The starting design is an 87-residue minibinder directed at a bacterial DUF433 domain-containing protein. All structures and effects described here come from a structure prediction model, and real binding may differ.

Target sequence: MQYQKKYSNIITIEPGKRGGKPCIRGMRITVGDILGWLGAGTSIEEIIDDFPELTREDIQAALLFAADRDNGTLLMAA

Starting binder sequence: SYRELPEELLEKLGPLRVVAAVILINYLNGIYTPEETVNLMIAFSEFSEDPIAREILAELKRIAKSGKYDHEEIVSIVLRFILEVND

Computed backbone of the complex, before any changes:
Amino acid sequence: MQYQKKYSNIITIEPGKRGGKPCIRGMRITVGDILGWLGAGTSIEEIIDDFPELTREDIQAALLFAADRDNGTLLMAA
Amino acid sequence: SYRELPEELLEKLGPLRVVAAVILINYLNGIYTPEETVNLMIAFSEFSEDPIAREILAELKRIAKSGKYDHEEIVSIVLRFILEVND
Repeated sequence: MQYQKKYSNIITIEPGKRGGKPCIRGMRITVGDILGWLGAGTSIEEIIDDFPELTREDIQAALLFAADRDNGTLLMAA
Repeated sequence: SYRELPEELLEKLGPLRVVAAVILINYLNGIYTPEETVNLMIAFSEFSEDPIAREILAELKRIAKSGKYDHEEIVSIVLRFILEVND
């Protein structure tokens, strides 16, 4: 629960937006978009240059959300 | 054949080490390529003030610059961050 509270104001899930995928603060940028860019070698600075409305905190929240989502059952049981 | 981290380990890790652990597991399961794994770990390491994260950042950047992605080297570097703790 604490992980979800840390990023709940940043990560949004809206039906009908990007197929219900988790997005950043109601934007059309998904957690998956951020991970894909980082995995392709796009730096954090380059992402923010391309999307100035994003902050480093937004990108960190995407990483934390993705990690918590993959292990959420274990973390929630704690 | 899908790998997961032991529950006991996950309970002891701070949030940033959990991120590294998930990156490694996705790599080992074939979800991430070696390049994607190194690039994700580089990005993640830039958020950390942990001295071990700074050491592996330099090693990961050398790998990315060389373009030579050795499986065992990548696993060793990421595991070192996940399993070592700052005293």

The binder sits on the target through its second and third helices. On helix 2, P15 lies against target Y3, V19 against target L63, L64 and A67, and V22 against target A67. On helix 3, E36, N39, L40 and A43 cover the stretch from target L38 to G41, E46 lies near the like-charged target E45, and F47 rests among target I44, R56, I59, Q60 and L63.

Each variant is built on and compared with the reference, meaning the best design so far. Residues belong to the binder unless marked as the target's.

## Variant 1: V18R

V18, on helix 2, only grazes target A67. Swapping it for arginine is predicted to be strongly advantageous, and this variant becomes the reference. R18 makes the same marginal contact, so its direct interactions do not explain the gain.

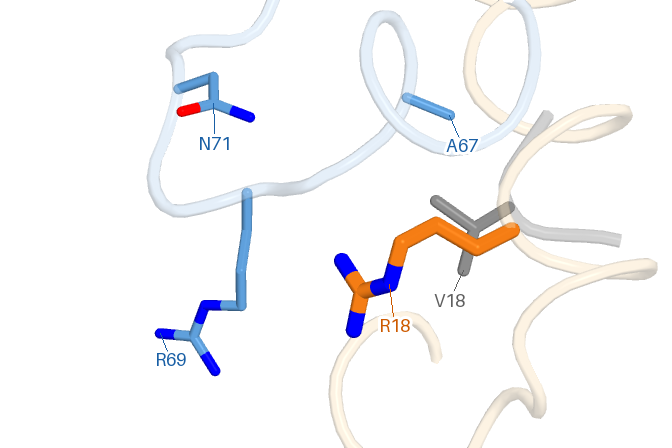
V18R beside target A67, R69 and N71, with the old side chain gray, the new one orange and target residues blue. In every panel, a dashed line is a polar contact in that particular model; the description keeps to bonds found in a majority of the models.

## Variant 2: V22I

One turn along helix 2, V22 rests on target A67. Isoleucine here is predicted to be damaging, and valine stays. I22 still meets target A67, which suggests that its extra carbon adds bulk where valine already suffices.

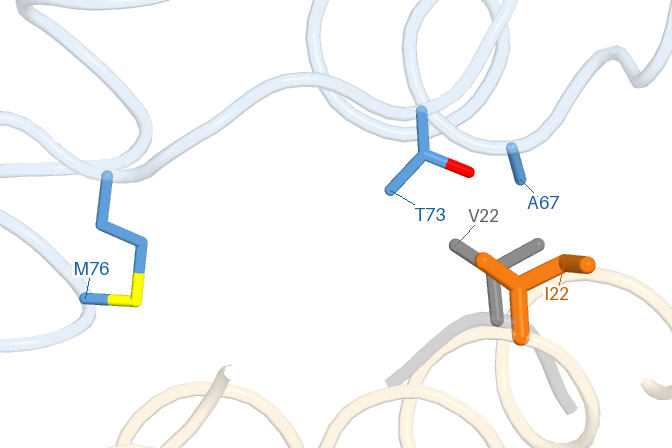
V22I with target A67, T73 and M76.

## Variant 3: I31L+A43L

The loop residue I31 brushes target L74, while A43 on helix 3 sits against target L38. Leucine at both positions is predicted to be severely damaging. No reliable binding pose emerges. Crowding at position 43 is plausible, but the swaps are not separated.

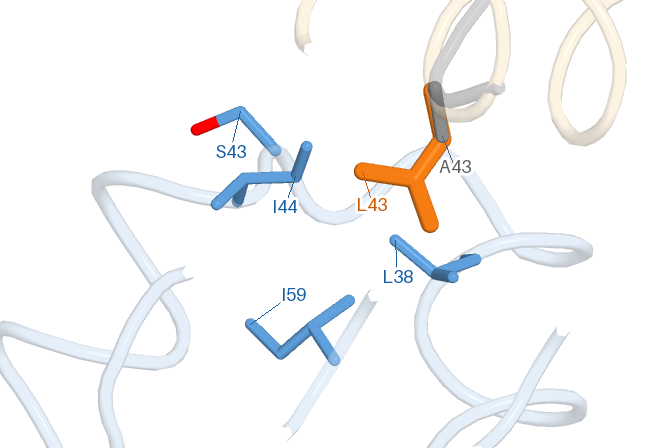
A43L, overlaid on the earlier design's pose, with target L38, S43, I44 and I59.

## Variant 4: L40V+E46R

In the reference, L40 covers target L38 and G39, and E46 forms a salt bridge and a backbone hydrogen bond with target R56. The pair of swaps is predicted to be highly damaging, leaving the binder's placement uncertain. Valine's shorter reach, repulsion between the two arginines, or both could be responsible.

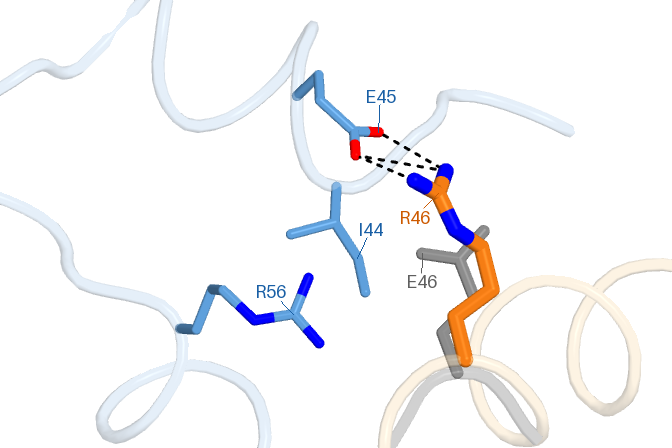
E46R near target I44, E45 and R56.

## Variant 5: P15Q

P15, on helix 2, lightly touches target L64 in the reference. A swap to glutamine is predicted to be strongly damaging, even though Q15 lies more fully against that leucine. Proline's constraint on the backbone may matter more than the added contact.

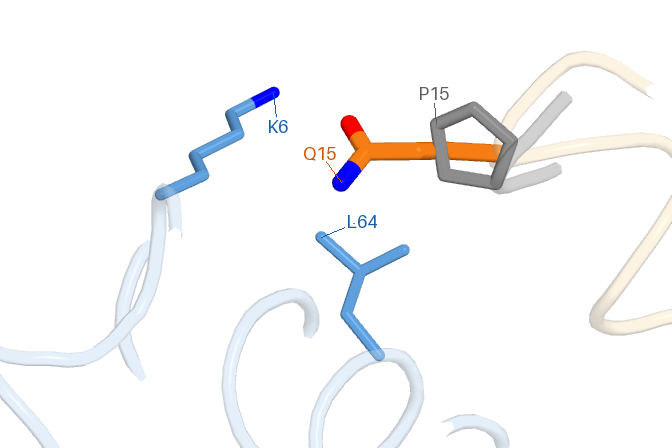
P15Q alongside target K6 and L64.

## Variant 6: N39D

N39 on helix 3 hydrogen-bonds to the backbone of target G39 and lies against target G39 and G41. Aspartate is predicted to be severely damaging, and the complex cannot be modelled with confidence. Although similar in shape, it lacks the amide NH₂ that probably donates the bond, and it would bring a negative charge close to a backbone carbonyl.

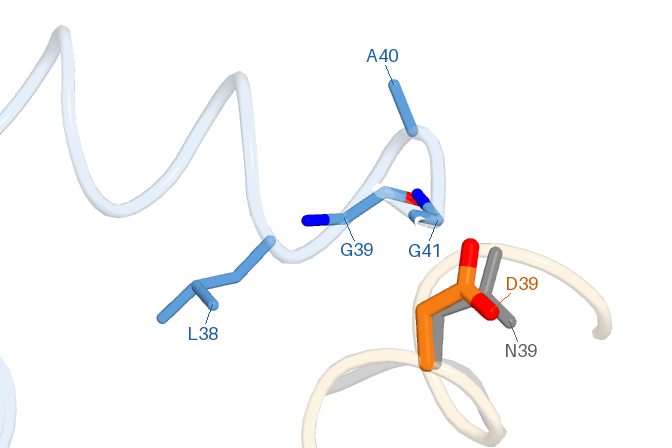
N39D, overlaid on the earlier design's pose, with target L38, G39, A40 and G41.

## Variant 7: F47Q

The ring of F47 nestles among target I44, R56, I59, Q60 and L63. Replacing it with glutamine is predicted to be highly damaging, with no dependable pose. A polar amide is probably a poor substitute for a flat, nonpolar ring in a site lined partly by isoleucine and leucine.

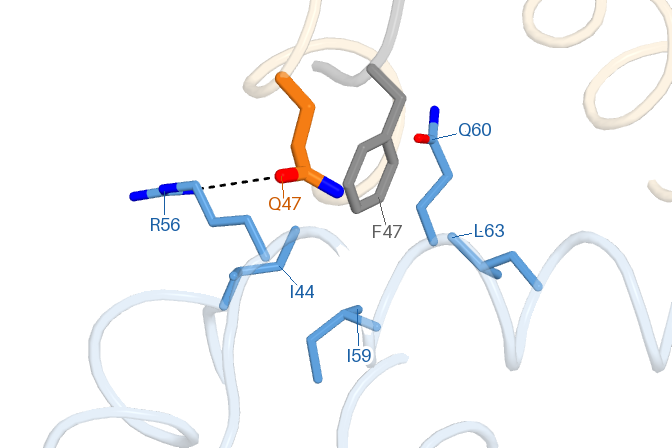
F47Q among target I44, R56, I59, Q60 and L63.

## Variant 8: P15S

Serine, small and polar, replaces the proline that skims target L64. This swap is predicted to be strongly damaging. S15 keeps that light contact, but E46 loses its backbone hydrogen bond to target R56. A change on another helix suggests that proline helps set how the whole binder sits.

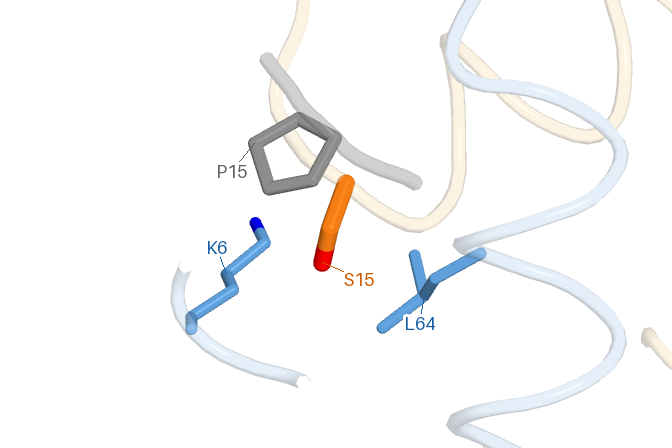
P15S with target K6 and L64.

## Variant 9: P15L+R18A

P15 and R18 make only glancing contacts, with target L64 and A67 respectively. Swapping both is predicted to be severely damaging, and the binder is no longer placed reliably. The variant removes two residues that single swaps favor, so either loss could contribute.

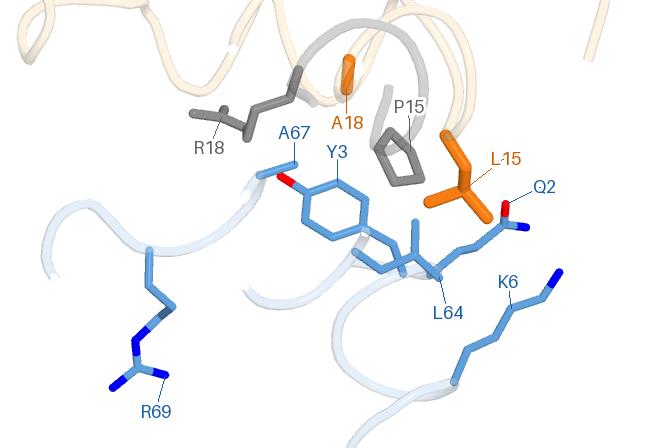
P15L+R18A with target Q2, Y3, K6, L64, A67 and R69.

## Variant 10: N39Y+F47M

N39 bonds to the backbone of target G39, and F47 occupies the site around target I44, I59 and L63. Together, the swaps are predicted to be highly damaging and yield no trustworthy pose. Tyrosine probably cannot reproduce asparagine's short-range hydrogen bond, while methionine is nonpolar but lacks the ring's shape. Their separate costs are unknown.

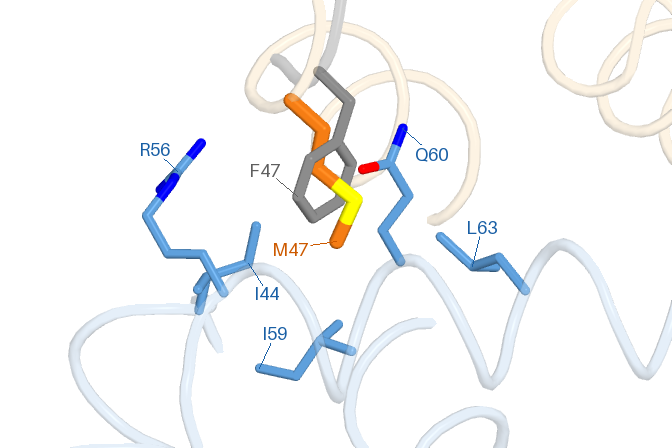
F47M surrounded by target I44, R56, I59, Q60 and L63.

## Variant 11: A43V

A43 presents a single methyl group to target L38. Enlarging it to valine is predicted to be strongly damaging, and the docking becomes uncertain. Helix 3 probably approaches the target too closely here to admit a branched side chain.

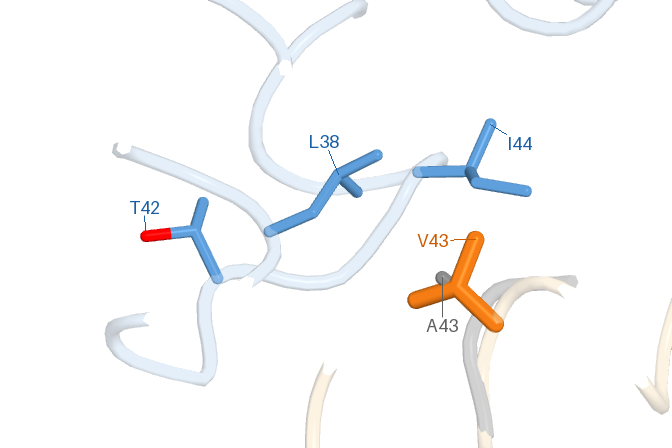
A43V next to target L38, T42 and I44.

## Variant 12: V22I+F47Y

This variant adds a carbon to V22, which meets target A67, and a hydroxyl to F47, whose neighbors include target I44, I59 and L63. The combination is predicted to be severely damaging, with no well-defined pose. V22I alone costs less, which points to an added penalty from tyrosine, perhaps for burying its hydroxyl without a partner.

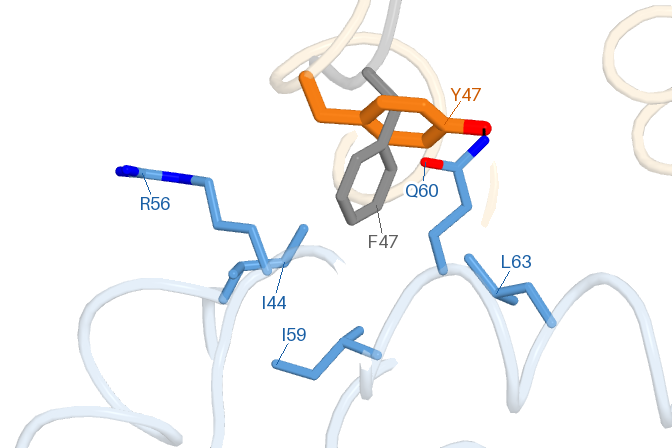
F47Y with target I44, R56, I59, Q60 and L63.

## Variant 13: E36Q+E46S

On helix 3, E36 just reaches target G39, and E46 forms its salt bridge with target R56. Neutralizing both is predicted to be advantageous, and the two swaps join V18R in the reference. Q36 remains peripheral. S46 keeps the backbone hydrogen bond to target R56 and replaces the salt bridge with a side-chain hydrogen bond, while F47 loses its packing against target L63. Relief of repulsion near target E45 may help, although neither swap can be credited alone.

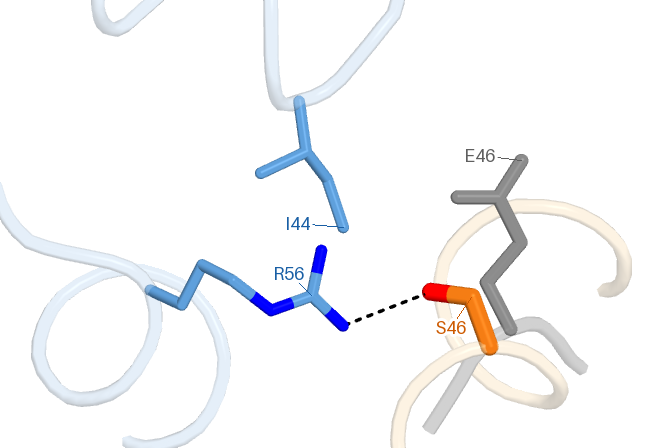
E46S beside target I44 and R56.

## Variant 14: P15Y

In the updated reference, P15 rests against target Y3. Tyrosine in its place is predicted to be highly damaging. Y15 nevertheless contacts target Y3 and L64, I23 and Y32 gain packing against target L74, and Y32 hydrogen-bonds to that residue's backbone. These additions do not explain the result, which again fits a structural role for proline.

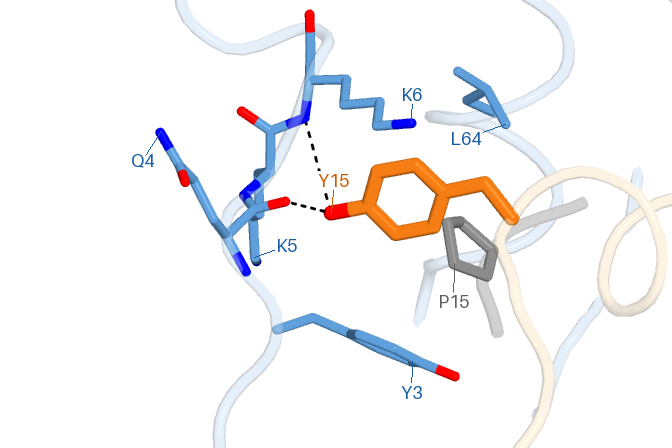
P15Y with target Y3, Q4, K5, K6 and L64.

## Variant 15: A43T

A43 now lies against both target L38 and I44. The swap to threonine is predicted to be strongly damaging. T43 keeps both neighbors, but S46 loses a hydrogen bond to target R56. As with valine, a branched side chain may keep helix 3 from seating closely.

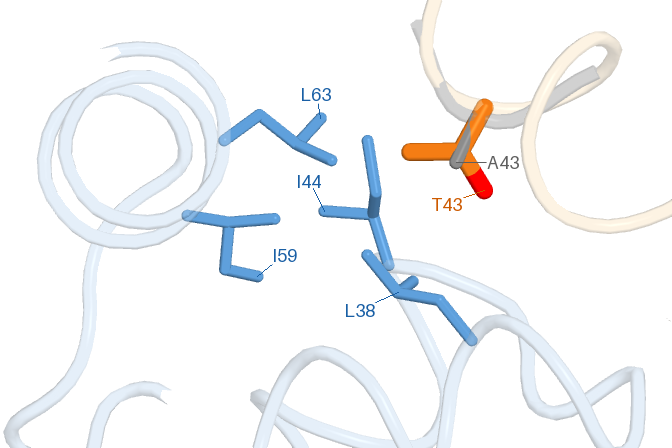
A43T among target L38, I44, I59 and L63.

## Variant 16: F44L

F44 on helix 3 presses against target L63. The smaller leucine is predicted to be advantageous and is carried into the reference. L44 hardly reaches target L63, but F47 regains its contact there and Y32 settles against target L74. Less bulk at position 44 may let the surrounding interface fit better.

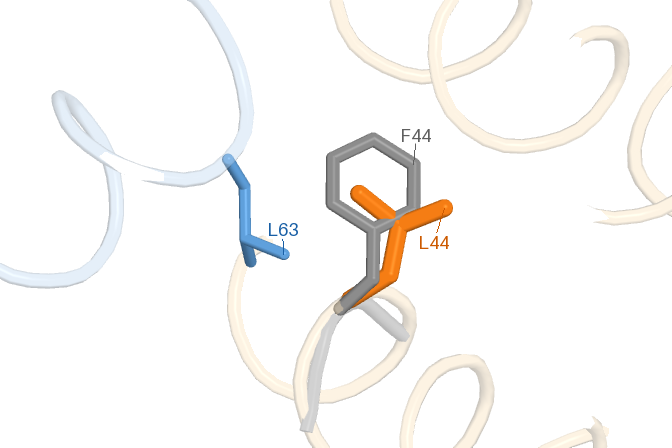
F44L next to target L63.

## Variant 17: F47R

Arginine replaces the ring held among target I44, R56, I59, Q60 and L63. The swap is predicted to be severely damaging, and no credible pose remains. It would put a positive charge among nonpolar side chains and beside target R56, both likely to be unfavorable.

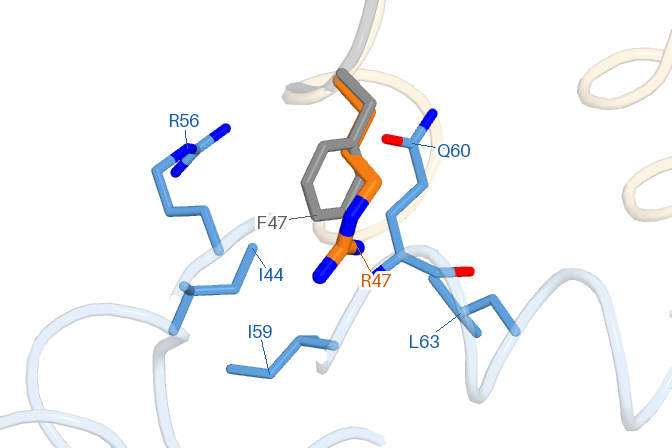
F47R, overlaid on the earlier design's pose, with target I44, R56, I59, Q60 and L63.

## Variant 18: L10Q+V19I

L10 on helix 1 grazes target R69, while V19 sits against target L63, L64 and A67. This pair is predicted to be damaging and is not kept. Q10 has no consistent target contact, I19 retains valine's neighbors, and S46 loses a hydrogen bond to target R56. Extra bulk at position 19 or altered packing of helix 1 could shift the binder.

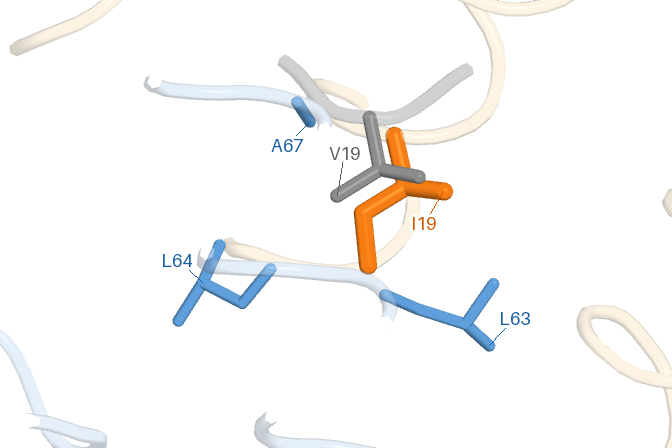
V19I against target L63, L64 and A67.

## The best design and what the target favors

The best design overall is variant 16, which carries V18R+E36Q+F44L+E46S. It is predicted to be far better than the start, and its interface is modelled with confidence.

Final binder sequence: SYRELPEELLEKLGPLRRVAAVILINYLNGIYTPEQTVNLMIALSSFSEDPIAREILAELKRIAKSGKYDHEEIVSIVLRFILEVND

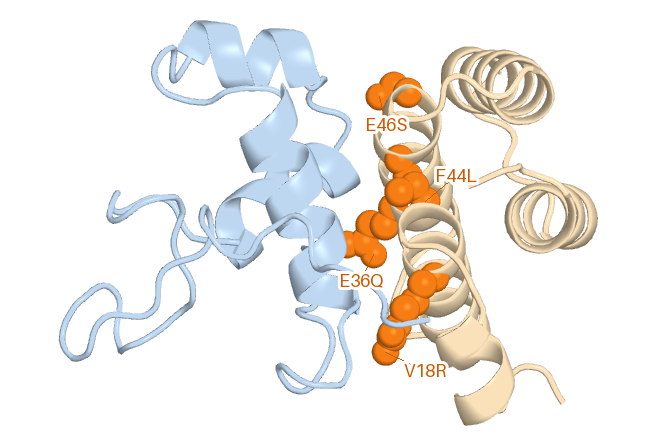
The final complex, with the target pale blue, the binder pale orange and side chains that differ from the start as orange spheres.

The predictions favor an interface built around helix 3. Phenylalanine at position 47 suits the largely nonpolar site formed by target I44, R56, I59, Q60 and L63, and asparagine at 39 supplies a hydrogen bond to the backbone of target G39. Between them, L40 and a small alanine at 43 cover target L38. Leucine is preferred to phenylalanine at 44. Neutral Q36 and S46 are favored as a pair, with serine hydrogen-bonding to target R56, so a salt bridge there appears dispensable.

On helix 2, the predictions favor proline at 15 and compact valines at 19 and 22, facing the target surface around L63, L64 and A67. Arginine is much preferred to valine at 18, although it ends up near the like-charged target R69 and its contacts do not explain the benefit. In the following loop, I31 and Y32 cover target M76, and Y32 also meets target L74.

The predictions argue against replacing P15, enlarging A43 or V22, putting an acid at 39, or placing a polar or charged side chain at 47. Overall, they favor closely fitting side chains with suitable hydrogen-bond partners over added bulk, even when that bulk brings more contact.